The target is a HIT domain-containing protein from Pseudomonadota. Its site is a mostly helical surface with adjoining loops, and the binder is a 114-residue nanobody, numbered sequentially along its chain rather than by an antibody scheme. All structures and binding outcomes here are computed, not measured.

Target sequence: MQVDCPLCQIDRAKLVWQDERCSVIRVDDAAHPGFCRVVWRDHVAEMTDLAAADRRHLMDVVFATEAALRQLMQPAKINLASFGNMVPHLHWHVIPRFADDRHFPESVWGPAQREGVAHPGPDTAVLARAVQAALDAR

Starting nanobody: QVQLVESGGGLVQVGGSLRLSCVVSGSDISKSLLGWYRQAPGKRREMVADIFSNGSTFYAGSVKGRFTISRDNAKKTSYLQMNNVKPEDTGVYYCRLFSSSGYWGQGTQVTVSS

Predicted structure:
Amino acid sequence: MQVDCPLCQIDRAKLVWQDERCSVIRVDDAAHPGFCRVVWRDHVAEMTDLAAADRRHLMDVVFATEAALRQLMQPAKINLASFGNMVPHLHWHVIPRFADDRHFPESVWGPAQREGVAHPGPDTAVLARAVQAALDAR
Amino acid sequence: QVQLVESGGGLVQVGGSLRLSCVVSGSDISKSLLGWYRQAPGKRREMVADIFSNGSTFYAGSVKGRFTISRDNAKKTSYLQMNNVKPEDTGVYYCRLFSSSGYWGQGTQVTVSS
Repeated sequence: MQVDCPLCQIDRAKLVWQDERCSVIRVDDAAHPGFCRVVWRDHVAEMTDLAAADRRHLMDVVFATEAALRQLMQPAKINLASFGNMVPHLHWHVIPRFADDRHFPESVWGPAQREGVAHPGPDTAVLARAVQAALDAR
Repeated sequence: QVQLVESGGGLVQVGGSLRLSCVVSGSDISKSLLGWYRQAPGKRREMVADIFSNGSTFYAGSVKGRFTISRDNAKKTSYLQMNNVKPEDTGVYYCRLFSSSGYWGQGTQVTVSS
């Protein structure tokens, strides 16, 4: 299962933040700048495969990523989702959404609603600092 | 419309102090990250300090312990207190407001003389 998994080895060019258990990476999506994933380090399929402390930590990083994006971009909404149908390596999508984005109010995997405005996302350095600041404020 | 206006720049002697201000008009700043950046001649603009909406701060290593960023949300103002300045602190200082559109000030010159 790990041989062809794109999340078992994180592309360093997309890395925002990491610790010994998980990483925050950028997703290259021109229609949705600021789209991030929080990726568990080990190849684990489901949240309930994690020990309780690890589940808590992963969600703390998800919430820190949301808080960072809210402060940096002031989106209309943040979407949080964990799917894994295509890549069964545990990860959470964290997606800044705007009323005038390409897909609103649909999911970013649903039908396009308009050409959309791609609101500028933060650079990697400032996003990393914001994620760490949100974790420290806990 | 959103405008950021820096002030307080000028000539300062090595080891001296200077306080920069950035007044924001046309936007509430209370939920935003505010930053200070600088650009020396022939160099890229670099981060100096950030102050988050909850008051936590981050500093470039070259200024940590010497500079202090602060904010006054009621006055829509960000401050950069520069202490024990060095020649390498010379440059144009810009404030930055993070929002759904990025905003920069016009800059204020700081010149450190020996």

In the starting model, the binder's CDR1 meets target Gln71, Leu72 and Gln74, and its CDR3 meets target Leu72, Met73 and Val126. CDR2 reaches from target Gln71 across to Arg129, Ala130 and Ala133.

## Variant 1: S53D

Binder Ser53, in CDR2, hydrogen-bonds to target Gln71 through both backbone and side chain. The takeaway for S53D is that predicted binding improves, and the change is carried forward.

Aspartate keeps both bonds and also packs against Gln71. Binder Asn54 gains contacts with target Ala133 and Ala137, while binder Ser32 and Met47 lose theirs with target Gln74 and Arg129, respectively. A closer fit of CDR2 may outweigh those losses.

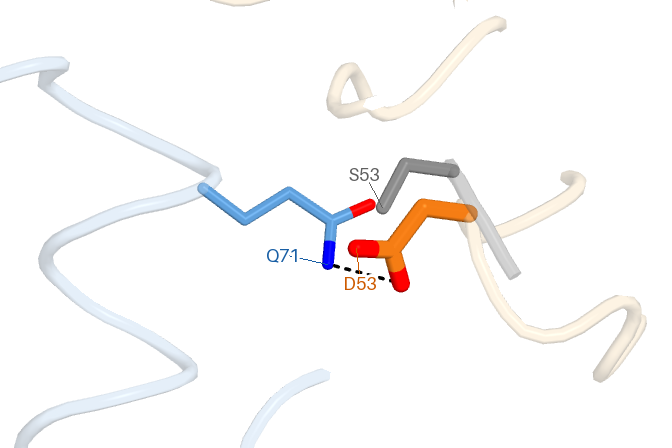
S53D beside target Gln71, with the old side chain in gray, the new one in orange and the target in blue. Each close-up shows one of several predicted models, with close polar atoms joined by dashes; the text follows the consensus of the predictions, so the two can differ.

## Variant 2: D53G

This change removes the side chain with which binder Asp53 bonds to and rests against target Gln71. The D53G variant is predicted to leave the nanobody far less able to bind than the running best.

No reliable bound arrangement emerges. Glycine offers no side-chain contact and probably loosens the loop as well. Asp53 stays.

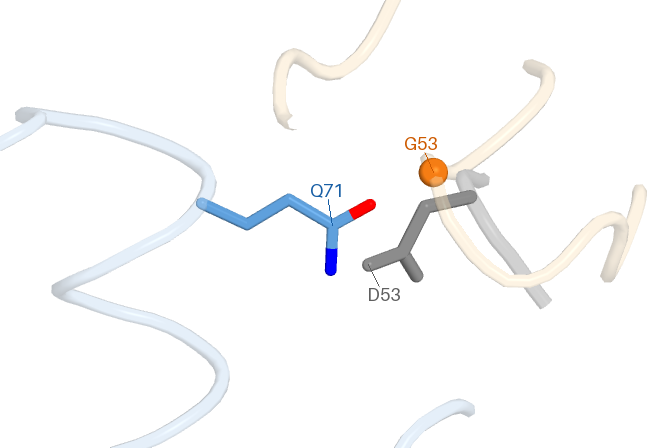
D53G beside target Gln71.

## Variant 3: L33A

Binder Leu33, in CDR1, lies against target Gln71 and Leu72, and its backbone bonds to Gln71. The modelled interface for L33A is far better than that of the running best, so Ala33 is carried forward with Asp53.

Alanine still touches Gln71, and the two now bond backbone to backbone. Binder Ser32 and Met47 recover their contacts, and binder Phe58 reaches target Gln132. The smaller side chain seems to let the nanobody seat more closely.

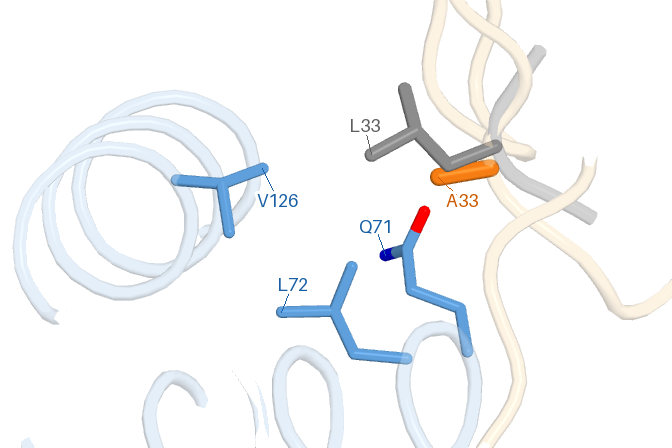
L33A with target Gln71, Leu72 and Val126.

## Variant 4: F52L

The ring of binder Phe52, in CDR2, spans target Gln71, Arg129, Ala130 and Ala133. For F52L, the takeaway is that computed binding deteriorates sharply from the running best.

The model cannot place this variant with confidence. Leucine is hydrophobic too, but probably lacks the broad, flat face needed to bridge the two helical stretches. Phe52 is retained.

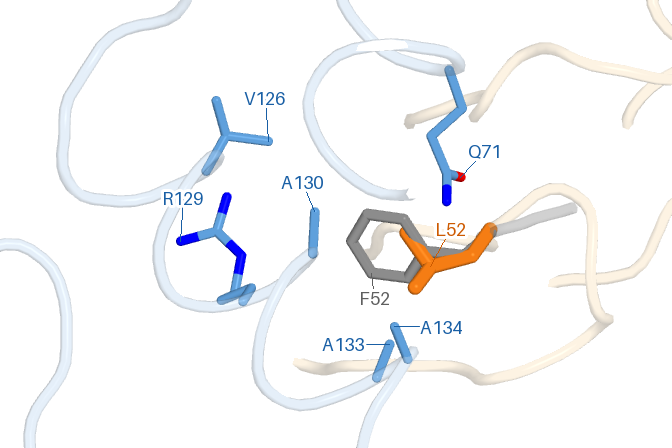
F52L laid onto the earlier design's pose, with target Gln71, Arg129, Ala130 and Ala133 among the residues drawn.

## Variant 5: F98I

In CDR3, binder Phe98 covers target Leu72 and Val126, while its backbone bonds to target Gln74. The F98I variant is expected to bind less well than the running best and is dropped.

Isoleucine only grazes Leu72 and Val126. Binder Ser100 gains a backbone bond with Leu72, but binder Ser32 loses its bond and binder Ala33 its packing. A shorter, branched side chain apparently leaves this hydrophobic patch underfilled.

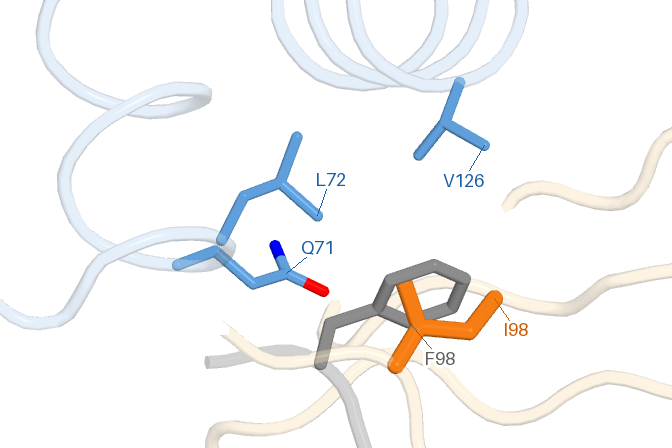
F98I with target Gln71, Leu72 and Val126.

## Variant 6: F52V

Valine replaces binder Phe52, the CDR2 ring that contacts target Gln71, Arg129, Ala130 and Ala133. The predicted interface for F52V is far worse than that of the running best, which stands.

There is no dependable complex to inspect. Valine is smaller even than leucine, and the two results together suggest that hydrophobicity without the ring's size and shape is insufficient here.

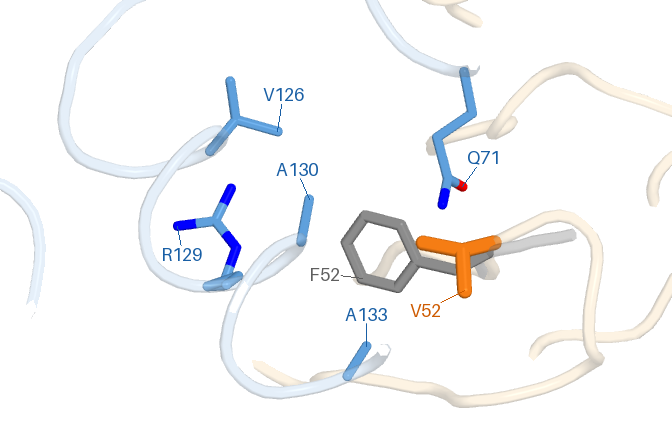
F52V laid onto the earlier design's pose, with target Gln71, Val126, Arg129, Ala130 and Ala133.

## Variant 7: A33S

This change adds a hydroxyl to binder Ala33, which sits against target Gln71 and shares a backbone bond with it. The takeaway for A33S is a large fall in predicted binding, so the running best keeps alanine.

The variant's position on the target is uncertain. A hydroxyl may be costly to bury without a partner. Taken with the leucine comparison, this suggests that the position needs to be both small and nonpolar.

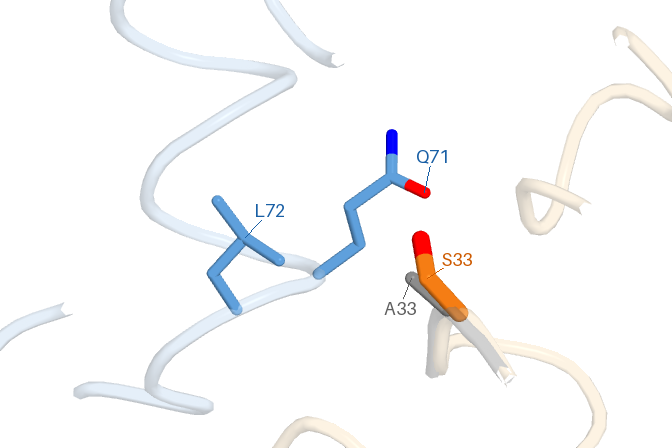
A33S laid onto the earlier design's pose, near target Gln71 and Leu72.

## Variant 8: S99A

Binder Ser99, in CDR3, makes a backbone-to-backbone hydrogen bond with target Leu72. The S99A variant is predicted to be about as able to bind as the running best and is not adopted.

Alanine preserves the bond, which probably explains why the hydroxyl is dispensable. Next door, binder Ser100 trades packing against target Pro120 for a hydrogen bond to its backbone.

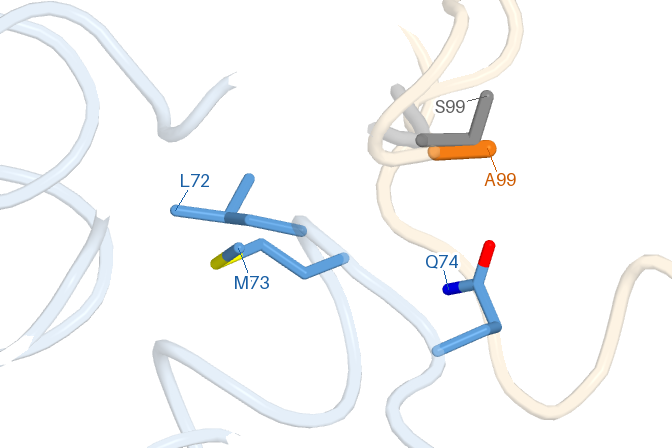
S99A with target Leu72, Met73 and Gln74.

## Variant 9: D50S

Binder Asp50, in CDR2, forms a salt bridge with target Arg129. The computed interface for D50S is far poorer than that of the running best, and Asp50 remains.

No trustworthy binding geometry is found. Serine is shorter and neutral, so the likely cost is leaving Arg129 without a countercharge among binder Met47, Phe52 and Phe58.

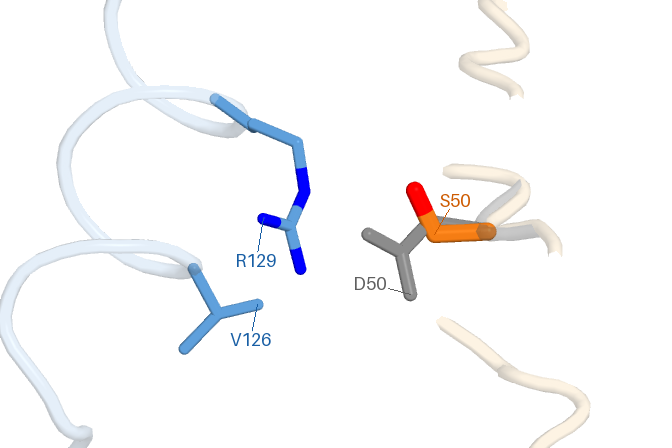
D50S laid onto the earlier design's pose, with target Val126 and Arg129.

## Variant 10: F98E

Glutamate takes the place of binder Phe98, whose ring rests on target Leu72 and Val126. The takeaway for F98E is that modelled binding deteriorates greatly, leaving the running best unchanged.

Glutamate keeps only the Val126 contact. In CDR1, binder Ser32 loses its bond to target Gln74, and binder Ala33 loses its backbone pairing and packing with target Gln71. A carboxylate probably gives up water at this nonpolar patch for little return.

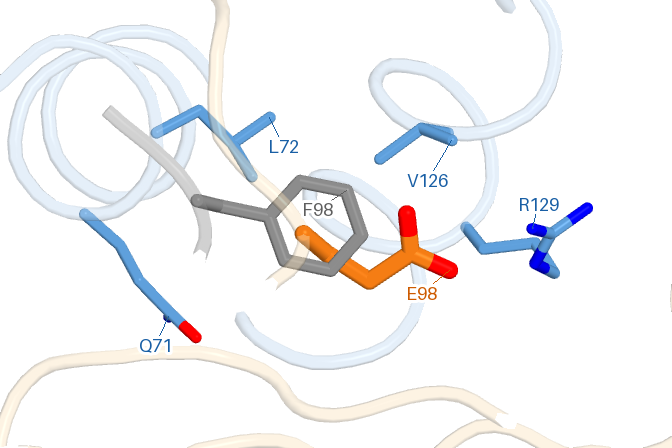
F98E with target Gln71, Leu72, Val126 and Arg129.

## Variant 11: S32D

Binder Ser32, in CDR1, hydrogen-bonds to target Gln74. The S32D variant is expected to leave the nanobody much less able to bind than the running best, so serine stays.

The modelled complex is too uncertain for contacts to explain the result. Aspartate is larger and charged, and cannot donate a hydrogen bond as the serine hydroxyl can. Any of these differences might matter.

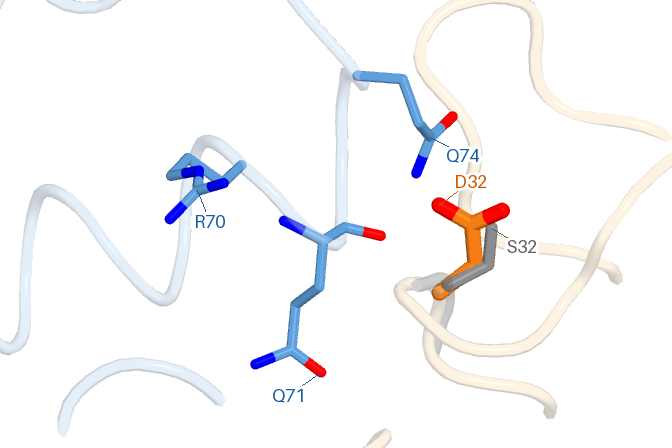
S32D laid onto the earlier design's pose, with target Arg70, Gln71 and Gln74.

## Variant 12: K31T

Binder Lys31, in CDR1, lightly brushes target Arg70, Gln71 and Gln74. The predicted interface for K31T falls far below that of the running best, and the change is discarded.

Threonine makes no consistent target contact, and the nanobody shifts. Binder Ala33 loses its backbone pairing with target Gln71, and binder Ser100 its packing against target Pro120. Lysine's faint contacts hardly explain so large an effect; the beta-branched threonine may alter the loop's shape.

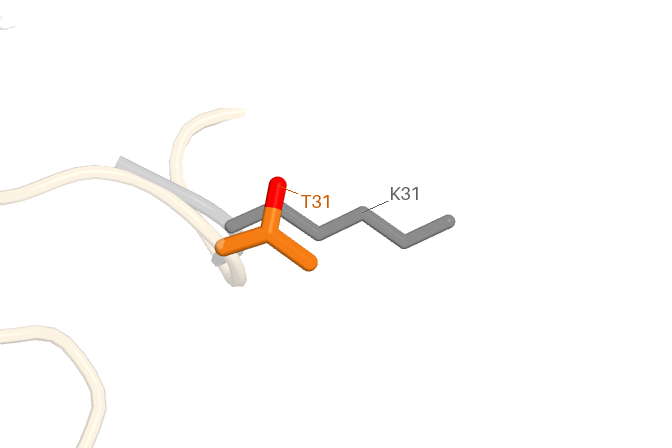
K31T with the old binder laid onto the new pose and no target residue close enough to draw.

## Variant 13: F98Y

This change adds a hydroxyl to the ring of binder Phe98, which lies over target Leu72 and Val126. The takeaway for F98Y is that predicted binding holds roughly steady, and the running best keeps phenylalanine.

Tyrosine retains both packing contacts and the backbone bond to target Gln74. Binder Ser100 gains a bond to target Pro120, while it and binder Phe58 lose some packing. The shared aromatic ring seems to be what counts.

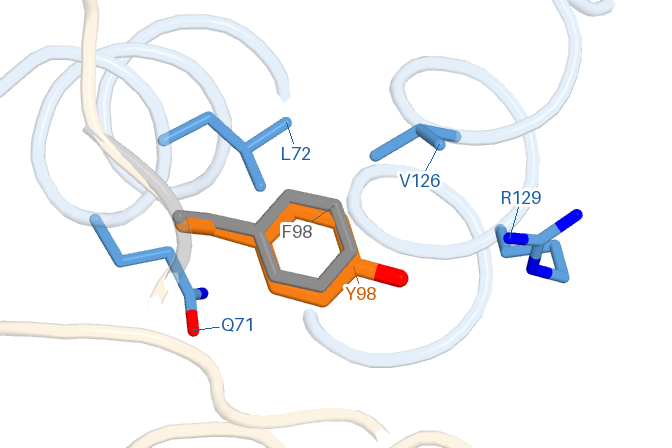
F98Y with target Gln71, Leu72, Val126 and Arg129.

## Variant 14: F98R

Arginine replaces binder Phe98 opposite target Leu72 and Val126. The F98R variant is predicted to be far less able to bind than the running best and is set aside.

The model settles on no convincing complex. As with glutamate, a charge probably suits this patch poorly, and nearby target Arg129 could add repulsion.

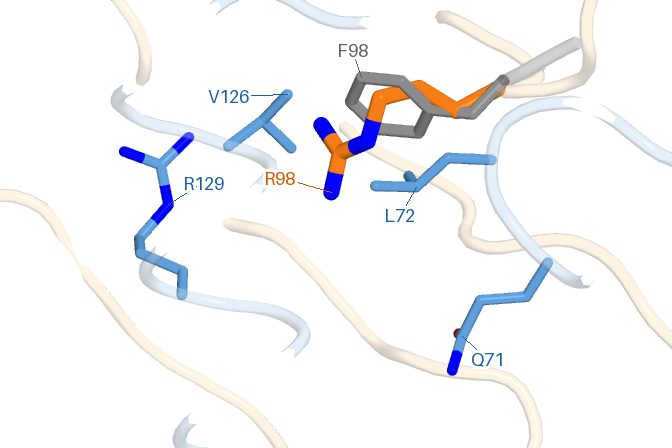
F98R laid onto the earlier design's pose, with target Gln71, Leu72, Val126 and Arg129.

## Variant 15: D53W

Binder Asp53 directs its hydrogen bonds and packing at target Gln71. The computed interface for D53W is better than that of the running best, so Trp53 is carried forward with Ala33.

Tryptophan gives up the side-chain bond, keeps the backbone bond and spreads across target Ala67, Arg70 and Gln71. Elsewhere, binder Asn54 loses its bond to target Ala133, and binder Ser100 leaves target Met73 while gaining a bond to target Pro120. The indole's wider coverage of the helix likely explains the gain, consistent with aspartate's added packing over serine and the poor showing of glycine.

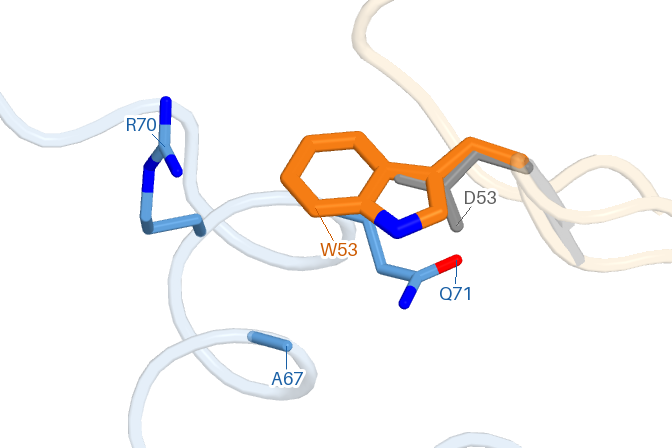
D53W with target Ala67, Arg70 and Gln71.

## Variant 16: F98L

In the Trp53 design, binder Phe98 still covers target Leu72 and Val126 and bonds through its backbone to target Gln74. For F98L, the takeaway is that predicted binding drops steeply from the running best, and Phe98 stays.

Like isoleucine, leucine only skims the patch. Binder Arg96 gains a salt bridge with target Asp123, and the backbone bond with target Leu72 passes from binder Ser99 to Ser100, but binder Ala33 loses its pairing with target Gln71. The new polar contacts apparently cannot replace the ring's fit.

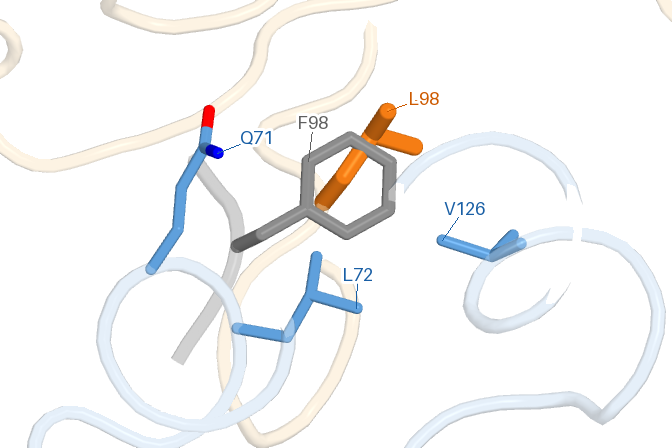
F98L with target Gln71, Leu72 and Val126.

## The resulting design

The overall best is variant 15, which is L33A+S53W relative to the start and is predicted to bind far better than the starting nanobody.

Final sequence: QVQLVESGGGLVQVGGSLRLSCVVSGSDISKSALGWYRQAPGKRREMVADIFWNGSTFYAGSVKGRFTISRDNAKKTSYLQMNNVKPEDTGVYYCRLFSSSGYWGQGTQVTVSS

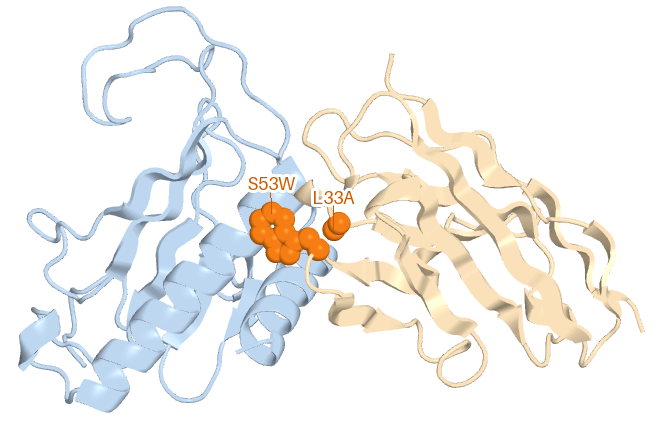
The whole final complex, with the target in pale blue, the binder in pale orange and the L33A+S53W side chains as orange spheres.

## What this target wants

The predictions favor aromatic side chains at three binder positions. Phe52 bridges target Gln71 and the helix bearing Arg129, Trp53 covers target Ala67, Arg70 and Gln71, and phenylalanine or tyrosine at 98 covers target Leu72 and Val126. Around these, they favor a small, nonpolar binder Ala33 against target Gln71, an acidic binder Asp50 paired with target Arg129, and binder Lys31 and Ser32 beside target Gln74. Binder position 99 bonds through its backbone and accepts serine or alanine.

In the binder, the predictions argue against smaller aliphatic side chains at 52 or 98, either charge at 98, leucine or serine at 33, glycine at 53 and serine in place of the acid at 50. They also disfavor aspartate at 32 and threonine at 31, where even a light contact does not make the position free to change.